The target is a DUF4873 domain-containing protein from Actinomycetota, and the binder is an antibody Fv with a heavy chain (HC) and a light chain (LC), each numbered sequentially along its own sequence.

Target sequence: MTETMTETYTGPVRVLLTDGAVLTTGQAQLEPDPETGSWRGTLQVLRGTAVAGKALVVDIEIPGGGKGRAQLVPVGEQGDRSYSKVIGLGSRPF
Starting antibody, the first baseline: VH: QVQLVQSGAEVKKPGSSVKVSCKVSGGIFSNLEINWVRQAPGQGLEWMGRILIIPGFSNYAQKFQGRVTITADESTSTAYMELSSLRSEDTAVYYCARDKLRIGLDIWGQGTMVTVSS VL: DIQMTQSPSSLSASVGDRVTITCQASQDISNDLNWYQHKPGKAPNLLISDASKRQTGVPSRFSGSGSGTHFTFTISSLQPEDIATYYCQHGWQSYLITFGQGTKLEIK

Folding the sequences together gives this model.
Amino acid sequence: MTETMTETYTGPVRVLLTDGAVLTTGQAQLEPDPETGSWRGTLQVLRGTAVAGKALVVDIEIPGGGKGRAQLVPVGEQGDRSYSKVIGLGSRPF
Amino acid sequence: QVQLVQSGAEVKKPGSSVKVSCKVSGGIFSNLEINWVRQAPGQGLEWMGRILIIPGFSNYAQKFQGRVTITADESTSTAYMELSSLRSEDTAVYYCARDKLRIGLDIWGQGTMVTVSS
Amino acid sequence: DIQMTQSPSSLSASVGDRVTITCQASQDISNDLNWYQHKPGKAPNLLISDASKRQTGVPSRFSGSGSGTHFTFTISSLQPEDIATYYCQHGWQSYLITFGQGTKLEIK
């Protein structure tokens, strides 16, 4: 057994309401958070989507993988994209 | 334990630029959000901007937009704040600080005094 | 942008007094309010997160309360080492981080 607790995910995600409805898709950079034992990362979505600029609790889903619940924290916009922090609230999706 | 160590005090002339460094030790640099906050003599704390190390995204307070640039170098685990077109009112102590997941700015550098005088 | 207004701007009190400082936000920020202590010659120190959550190592005489637009910070029994300037701050509800203007606390 290896201690590869540093596995990360960079790529497309779906952003879902907690009832399973898809809000939007985006690009995420996700990693384990060794300080908390949870997970964290960043999310970019197109400006004007339901997620953009909002502090929401959502599920983040990766292709072919699991879902993880997270708090989104808005940080800013550049060009056509909105940037948020992703704060894991449970099991990681990757 | 995460520590933030800043570069030393600087004396600058009006119209020049200053670049303050903030070296991170004792943690994973890529996981961080580094914020820059200053305090001029007799004034309150003033947030200047931040960088999310990944994906390398920075945003700034409107007052500093166009004059401040916040960057990071992952190979040296160092964040930088550069302020251009310096004026005497930019004389201040400049701090870097990390935000731990929205808890607030829980770890601060020791501060860097920047004096702007002719 | 969200404005944070602290009251009072300065305060003088005796050792043992109960001290209360308020912070008013220009719009509803839920519990997105932190409190900092800043002593001369030192970096600011985070005391309270999310309006009321005391940070590790912070003495129990420090407390915070409130939600929405009105928040309070209390020192239940003032000590000599509490001389500092205190700041409120919001930061996770919007793109910007903003500090209140500060409250300078002195011991008379």

Every structure and every effect below is computed, not measured: a model predicts the complex, and its rating of the interface decides how each change fares.

Problem: The first round makes three changes in CDR-L3: LC W92->Y, LC Y95->P and LC I97->P. In the baseline, W92 lies against the target's A55 and V73. Y95 covers the target's G53, P74, V75, G76 and E77 and hydrogen-bonds to its E77 and S82. I97 has no steady target contact. How does the trio fare?

Solution: It is predicted to bind worse, so the baseline stays. Y92 only grazes the target's V73, and P95 keeps just V75. A likely reason is size: both new side chains are smaller and cover less of the target. The round cannot say which change matters most.

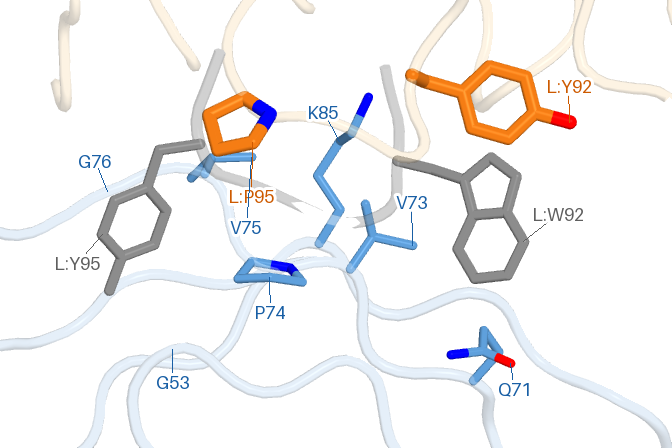
LC Y95->P and W92->Y near the target's V73, P74, V75 and G76, with the old side chains gray, the new ones orange and the target's residues blue. The close-ups each come from a single predicted structure, whose polar contacts are dashed; only those that persist from model to model count as bonds in the text.

Problem: From the same baseline, HC P55->G (CDR-H2), HC R98->Y (CDR-H3) and LC Y95->F (CDR-L3) are made together. P55 rests against the target's T42 and Y83, R98 forms a salt bridge with its E35, and Y95 has the contacts and hydrogen bonds described above. What happens to binding?

Solution: Predicted binding is greatly reduced, and the baseline is kept. The model finds no placement it trusts, so no new contacts can be read. One plausible factor is charge, since tyrosine cannot replace arginine's salt bridge to E35, but the three changes are not separated.

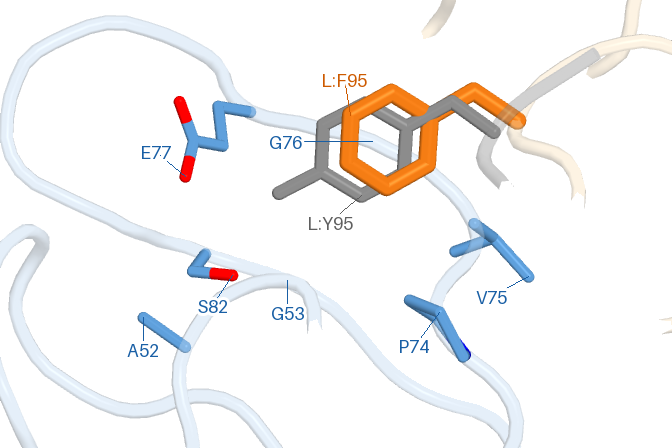
LC Y95->F beside the target's P74, V75, G76, E77 and S82.

Problem: Now HC P55->W (CDR-H2), HC R102->K (CDR-H3) and LC Q55->R (CDR-L2) are combined. P55 touches the target's T42 and Y83, R102 lies on its I87, and Q55 makes no steady contact. Is the new antibody stronger or weaker?

Solution: This one scores above the baseline and replaces it. W55 spreads over the target's Q27, A28, Q44 and Y83 and hydrogen-bonds to T42. R55 forms a salt bridge with E35, while K102 stays on I87. The binder also shifts its pose: the backbones of HC G56 and S58 gain hydrogen bonds to Q78, but HC N31 trades its hydrogen bonds to E31 and R40 for packing on Q29. The broad aromatic surface of W55 probably helps, though the credit is shared.

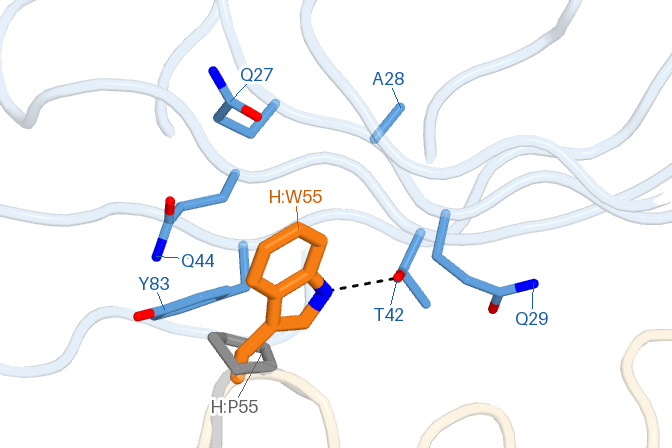
HC P55->W near the target's Q27, A28, T42, Q44 and Y83, with the old binder laid onto the new pose.

Problem: Next come HC N31->T in CDR-H1 and HC K100->Y in CDR-H3. N31 sits against the target's Q29. K100 lies along the target's R40 despite their like charges. Does the pair help?

Solution: The pair is predicted to weaken binding severely, and the baseline stands. With no reliable pose for either new residue, the contacts offer no explanation. Removing the like charge beside R40 is, at least, not enough to rescue this combination.

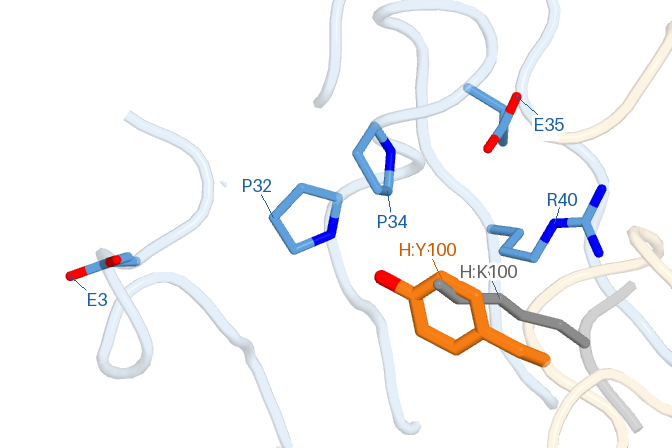
HC K100->Y near the target's P34, E35 and R40.

Problem: This round pairs HC W55->F (CDR-H2) with LC R54->N (CDR-L2). W55 covers the target's Q27, A28, Q44 and Y83 and hydrogen-bonds to T42. R54 has no steady target contact. Can phenylalanine stand in for tryptophan here?

Solution: The result scores far below the baseline, which remains. F55 still covers Q27, A28, Q44 and Y83 and now packs against T42, but the hydrogen bond is gone. N54, like R54, touches nothing steadily. Phenylalanine's side chain cannot hydrogen-bond, which may explain part of the drop.

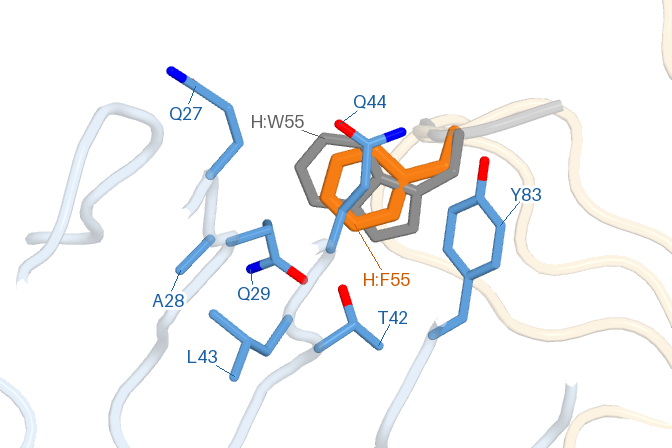
HC W55->F near the target's Q27, A28, T42, Q44 and Y83.

Problem: HC W55->F returns, this time with HC K100->R in CDR-H3. W55 has the contacts just described, and K100 lies beside the target's like-charged R40. Does the different partner alter the answer?

Solution: Again the design is predicted to bind far worse, and it is not carried forward. F55 repeats its earlier contacts without the hydrogen bond to T42, R100 sits on R40 much as K100 did, and the backbone of HC S58 loses its hydrogen bond to Q78. The lost T42 bond is the likelier culprit, because it recurs with both partners, yet neither round tests W55->F alone.

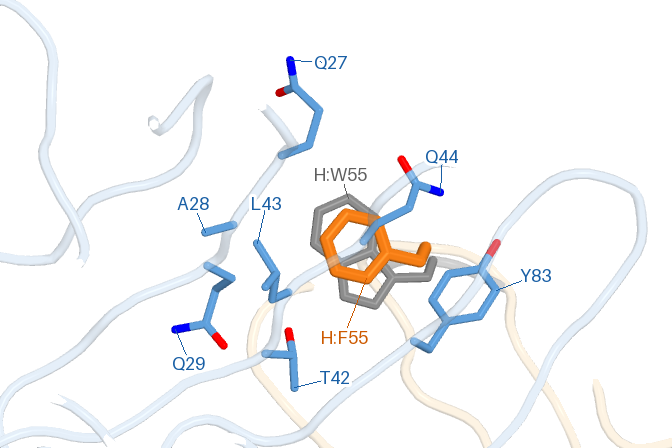
HC W55->F near the target's Q27, A28, T42, Q44 and Y83, from the round that also changes HC K100.

Problem: HC R50->I (CDR-H2) and LC Y95->N (CDR-L3) are made together. R50 lies close to the target's K85, positive beside positive. Y95 now covers the target's P74, V75 and G76. Does relieving the like charges pay?

Solution: Predicted binding is reduced, and the baseline holds. I50 only brushes K85 and N95 only brushes V75. Elsewhere, HC L101 loses R40 and LC W92 loses I87. Asparagine is smaller and more polar than tyrosine, a poorer match for V75, which may outweigh any relief at K85.

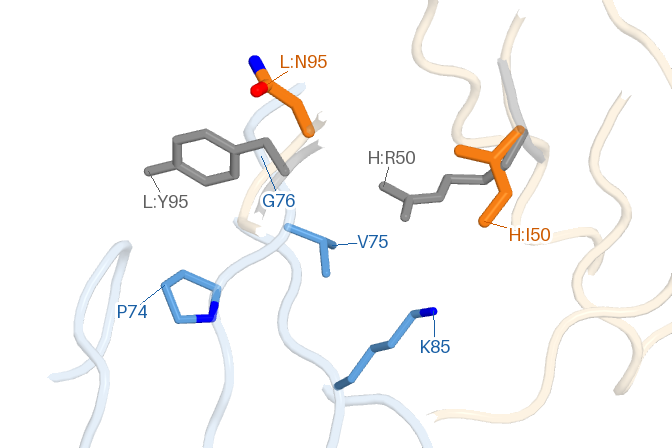
LC Y95->N and HC R50->I near the target's P74, V75, G76 and K85.

Problem: Two neighbors in CDR-L3 change: LC W92->Y and LC L96->H. W92 rests on the target's V73 and I87, and L96 has no steady target contact. What does the swap do?

Solution: It is predicted to strengthen binding, and the new antibody becomes the baseline. Y92 keeps both V73 and I87, H96 still makes no steady contact, and HC W55 gains packing on Q29. Tyrosine is aromatic too, which may be why the contacts survive, but they do not clearly explain the gain.

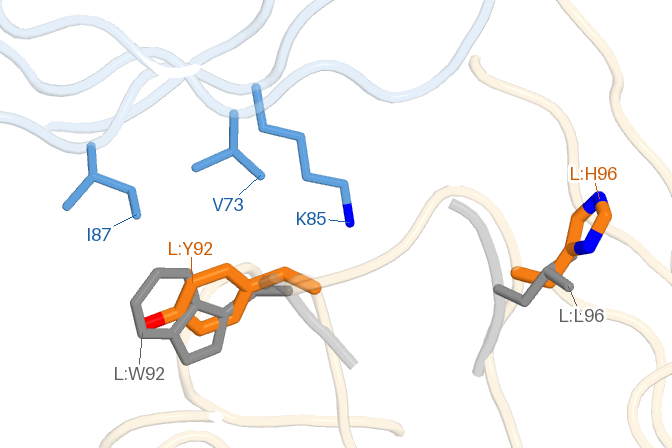
LC W92->Y and L96->H near the target's V73, K85 and I87.

Problem: LC Y95->P and LC I97->P are now made in a baseline that already carries LC Y92. Y95 covers the target's P74, V75 and G76, while I97 has no steady target contact. Do these two prolines suit the loop?

Solution: Here the pair scores above the baseline and is carried forward. P95 keeps only V75, P97 touches nothing steadily, and HC W55 loses Q29. Fewer contacts accompany a better prediction, so contacts do not explain it. The same prolines sat in the weaker first-round trio, which suggests that their effect depends on the rest of the antibody.

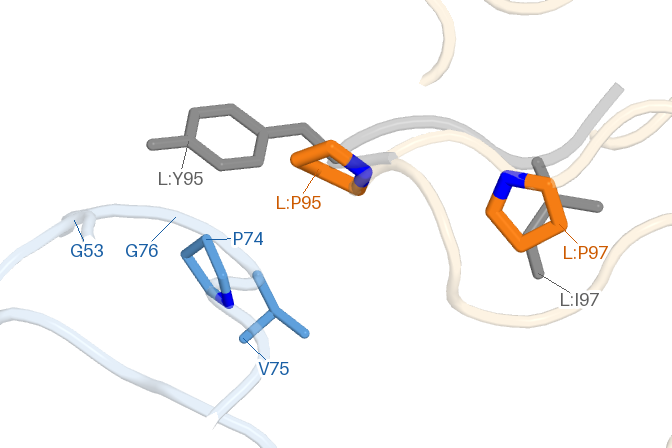
LC Y95->P and I97->P near the target's P74, V75 and G76.

Problem: Three changes arrive at once: HC F57->Y (CDR-H2), HC L101->G (CDR-H3) and LC P95->L (CDR-L3). F57 covers the target's V75, G76, E77, Q78 and Y83. L101 packs on R40, K85 and I87, and its backbone hydrogen-bonds to R40. P95 touches V75. Does the interface hold?

Solution: Predicted binding falls far below the baseline, which stays. Y57 loses E77 but hydrogen-bonds to the backbone of V75, and L95 keeps V75. G101 barely reaches R40, and hydrogen bonds from HC G56, S58 and N59 disappear. Glycine has no side chain to cover K85 and I87, a probable part of the loss, though the changes are not isolated.

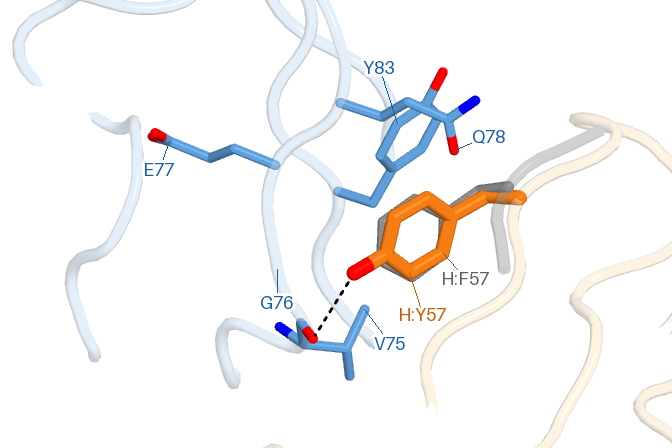
HC F57->Y near the target's V75, G76, E77, Q78 and Y83.

Problem: HC E33->A in CDR-H1 joins LC P95->V in CDR-L3. E33 forms a salt bridge with the target's K85, and P95 rests on its V75. What follows?

Solution: The pair is predicted to bind far worse and is dropped. Neither new residue has a dependable placement. Alanine carries no charge to pair with K85, a likely contributor, but the share owed to V95 is unknown.

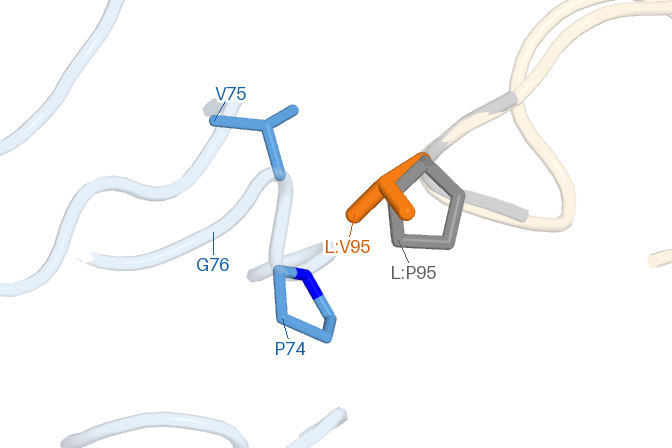
LC P95->V near the target's P74, V75 and G76, with the variant laid onto the earlier design's pose.

Problem: Isoleucine enters twice, as HC L52->I (CDR-H2) and LC Y92->I (CDR-L3). L52 packs on the target's T42, and Y92 on its V73 and I87. Is one greasy side chain as good as another?

Solution: Not in this pairing: predicted binding is much reduced, and the baseline remains. I52 keeps T42, but I92 makes only faint contact with V73, K85 and I87, and HC N59 loses its hydrogen bond to the backbone of V75. The missing aromatic ring at LC 92 probably contributes.

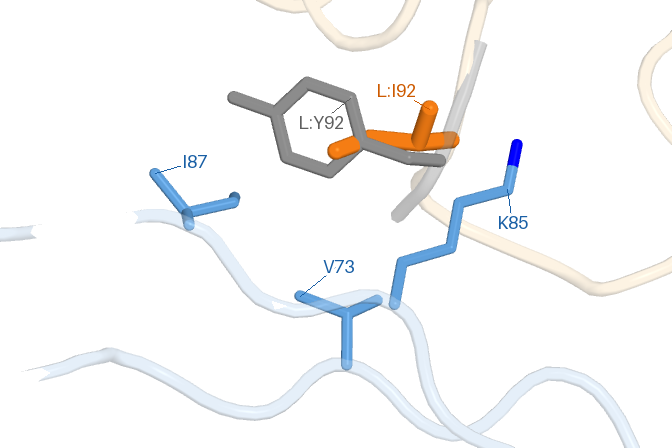
LC Y92->I near the target's V73, K85 and I87.

Problem: Two adjacent CDR-H3 residues become glutamate: HC D99->E and HC K100->E. D99 forms a salt bridge with the target's K85, while K100 packs on R40 with like charges close. Does reversing the charge at 100 improve matters?

Solution: The double change scores below the baseline and is not kept. E100 does form a salt bridge with R40, but it also sits near the target's like-charged E31. E99, one carbon longer than aspartate, hardly touches K85. Losing that salt bridge may cost more than the new one returns.

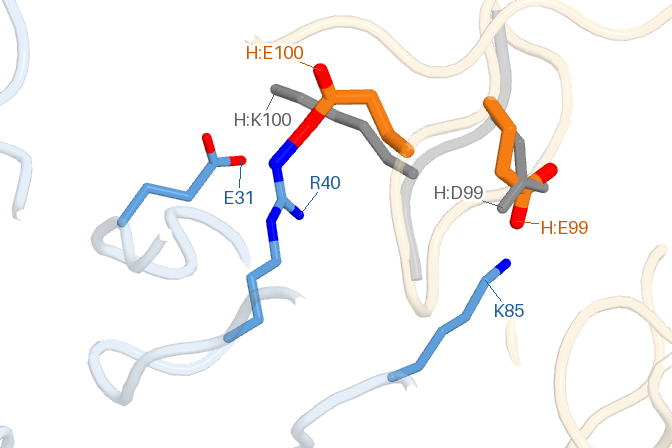
HC K100->E and D99->E near the target's E31, R40 and K85.

Problem: HC L52->P (CDR-H2) is combined with LC P95->L (CDR-L3). L52 packs on the target's T42, and P95 on its V75. Does the antibody tolerate both?

Solution: Binding is predicted to be far weaker, so the baseline is unchanged. The model commits to no pose for either residue, and the contacts therefore cannot show why or which change is responsible.

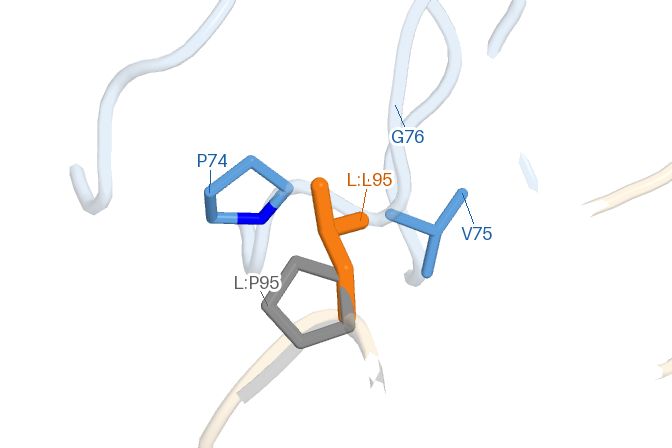
LC P95->L near the target's P74, V75 and G76, with the variant laid onto the earlier design's pose.

Problem: Three light-chain changes come together: LC R55->Q (CDR-L2), LC P95->Y and LC H96->L (both CDR-L3). R55 forms a salt bridge with the target's E35, P95 touches its V75, and H96 has no steady contact. How does the antibody respond?

Solution: It is predicted to bind far worse, and the baseline survives. Q55, Y95 and L96 all lack steady target contacts, and LC Y92 loses V73 and I87. Some packing appears elsewhere, on T42, G41 and P74. Glutamine is uncharged and cannot replace the salt bridge to E35, a likely part of the loss.

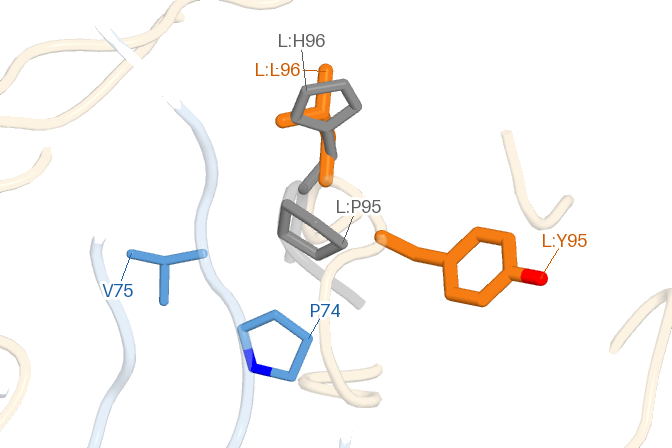
LC P95->Y and H96->L near the target's P74 and V75.

The best design overall is the baseline set by LC Y95->P and I97->P. It also carries HC P55->W and R102->K, and LC Q55->R, W92->Y and L96->H. It is predicted to bind far better than the starting antibody.

Best design: VH: QVQLVQSGAEVKKPGSSVKVSCKVSGGIFSNLEINWVRQAPGQGLEWMGRILIIWGFSNYAQKFQGRVTITADESTSTAYMELSSLRSEDTAVYYCARDKLKIGLDIWGQGTMVTVSS VL: DIQMTQSPSSLSASVGDRVTITCQASQDISNDLNWYQHKPGKAPNLLISDASKRRTGVPSRFSGSGSGTHFTFTISSLQPEDIATYYCQHGYQSPHPTFGQGTKLEIK

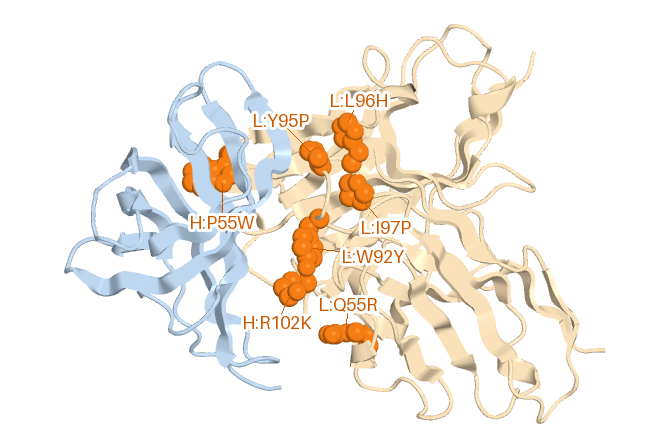
The whole complex, with the target pale blue, the binder pale orange and the side chains that differ from the start shown as orange spheres.

What does this target want from a binder? The predictions favor a large aromatic at HC 55 that can also hydrogen-bond to the target's T42; tryptophan does both, and phenylalanine falls short in two different pairings. They favor F57 spread over V75 to Q78 and Y83, and leucine at HC 52 and 101.

Charge matters around K85 and E35. Acidic HC E33 and D99 pair with K85, and basic LC R55 pairs with E35. K100 is best left alone: tyrosine, arginine and glutamate all accompany losses, even though glutamate gains a salt bridge with R40.

At LC 92 an aromatic suits V73 and I87, with tyrosine in the best design. Proline at LC 95 depends on its surroundings, but once it is in place, leucine, valine and tyrosine all appear in weaker designs. Avoid losing charge at the salt bridges or trimming side chains that cover the target. Most changes were tested in company, so these are leanings, not proofs.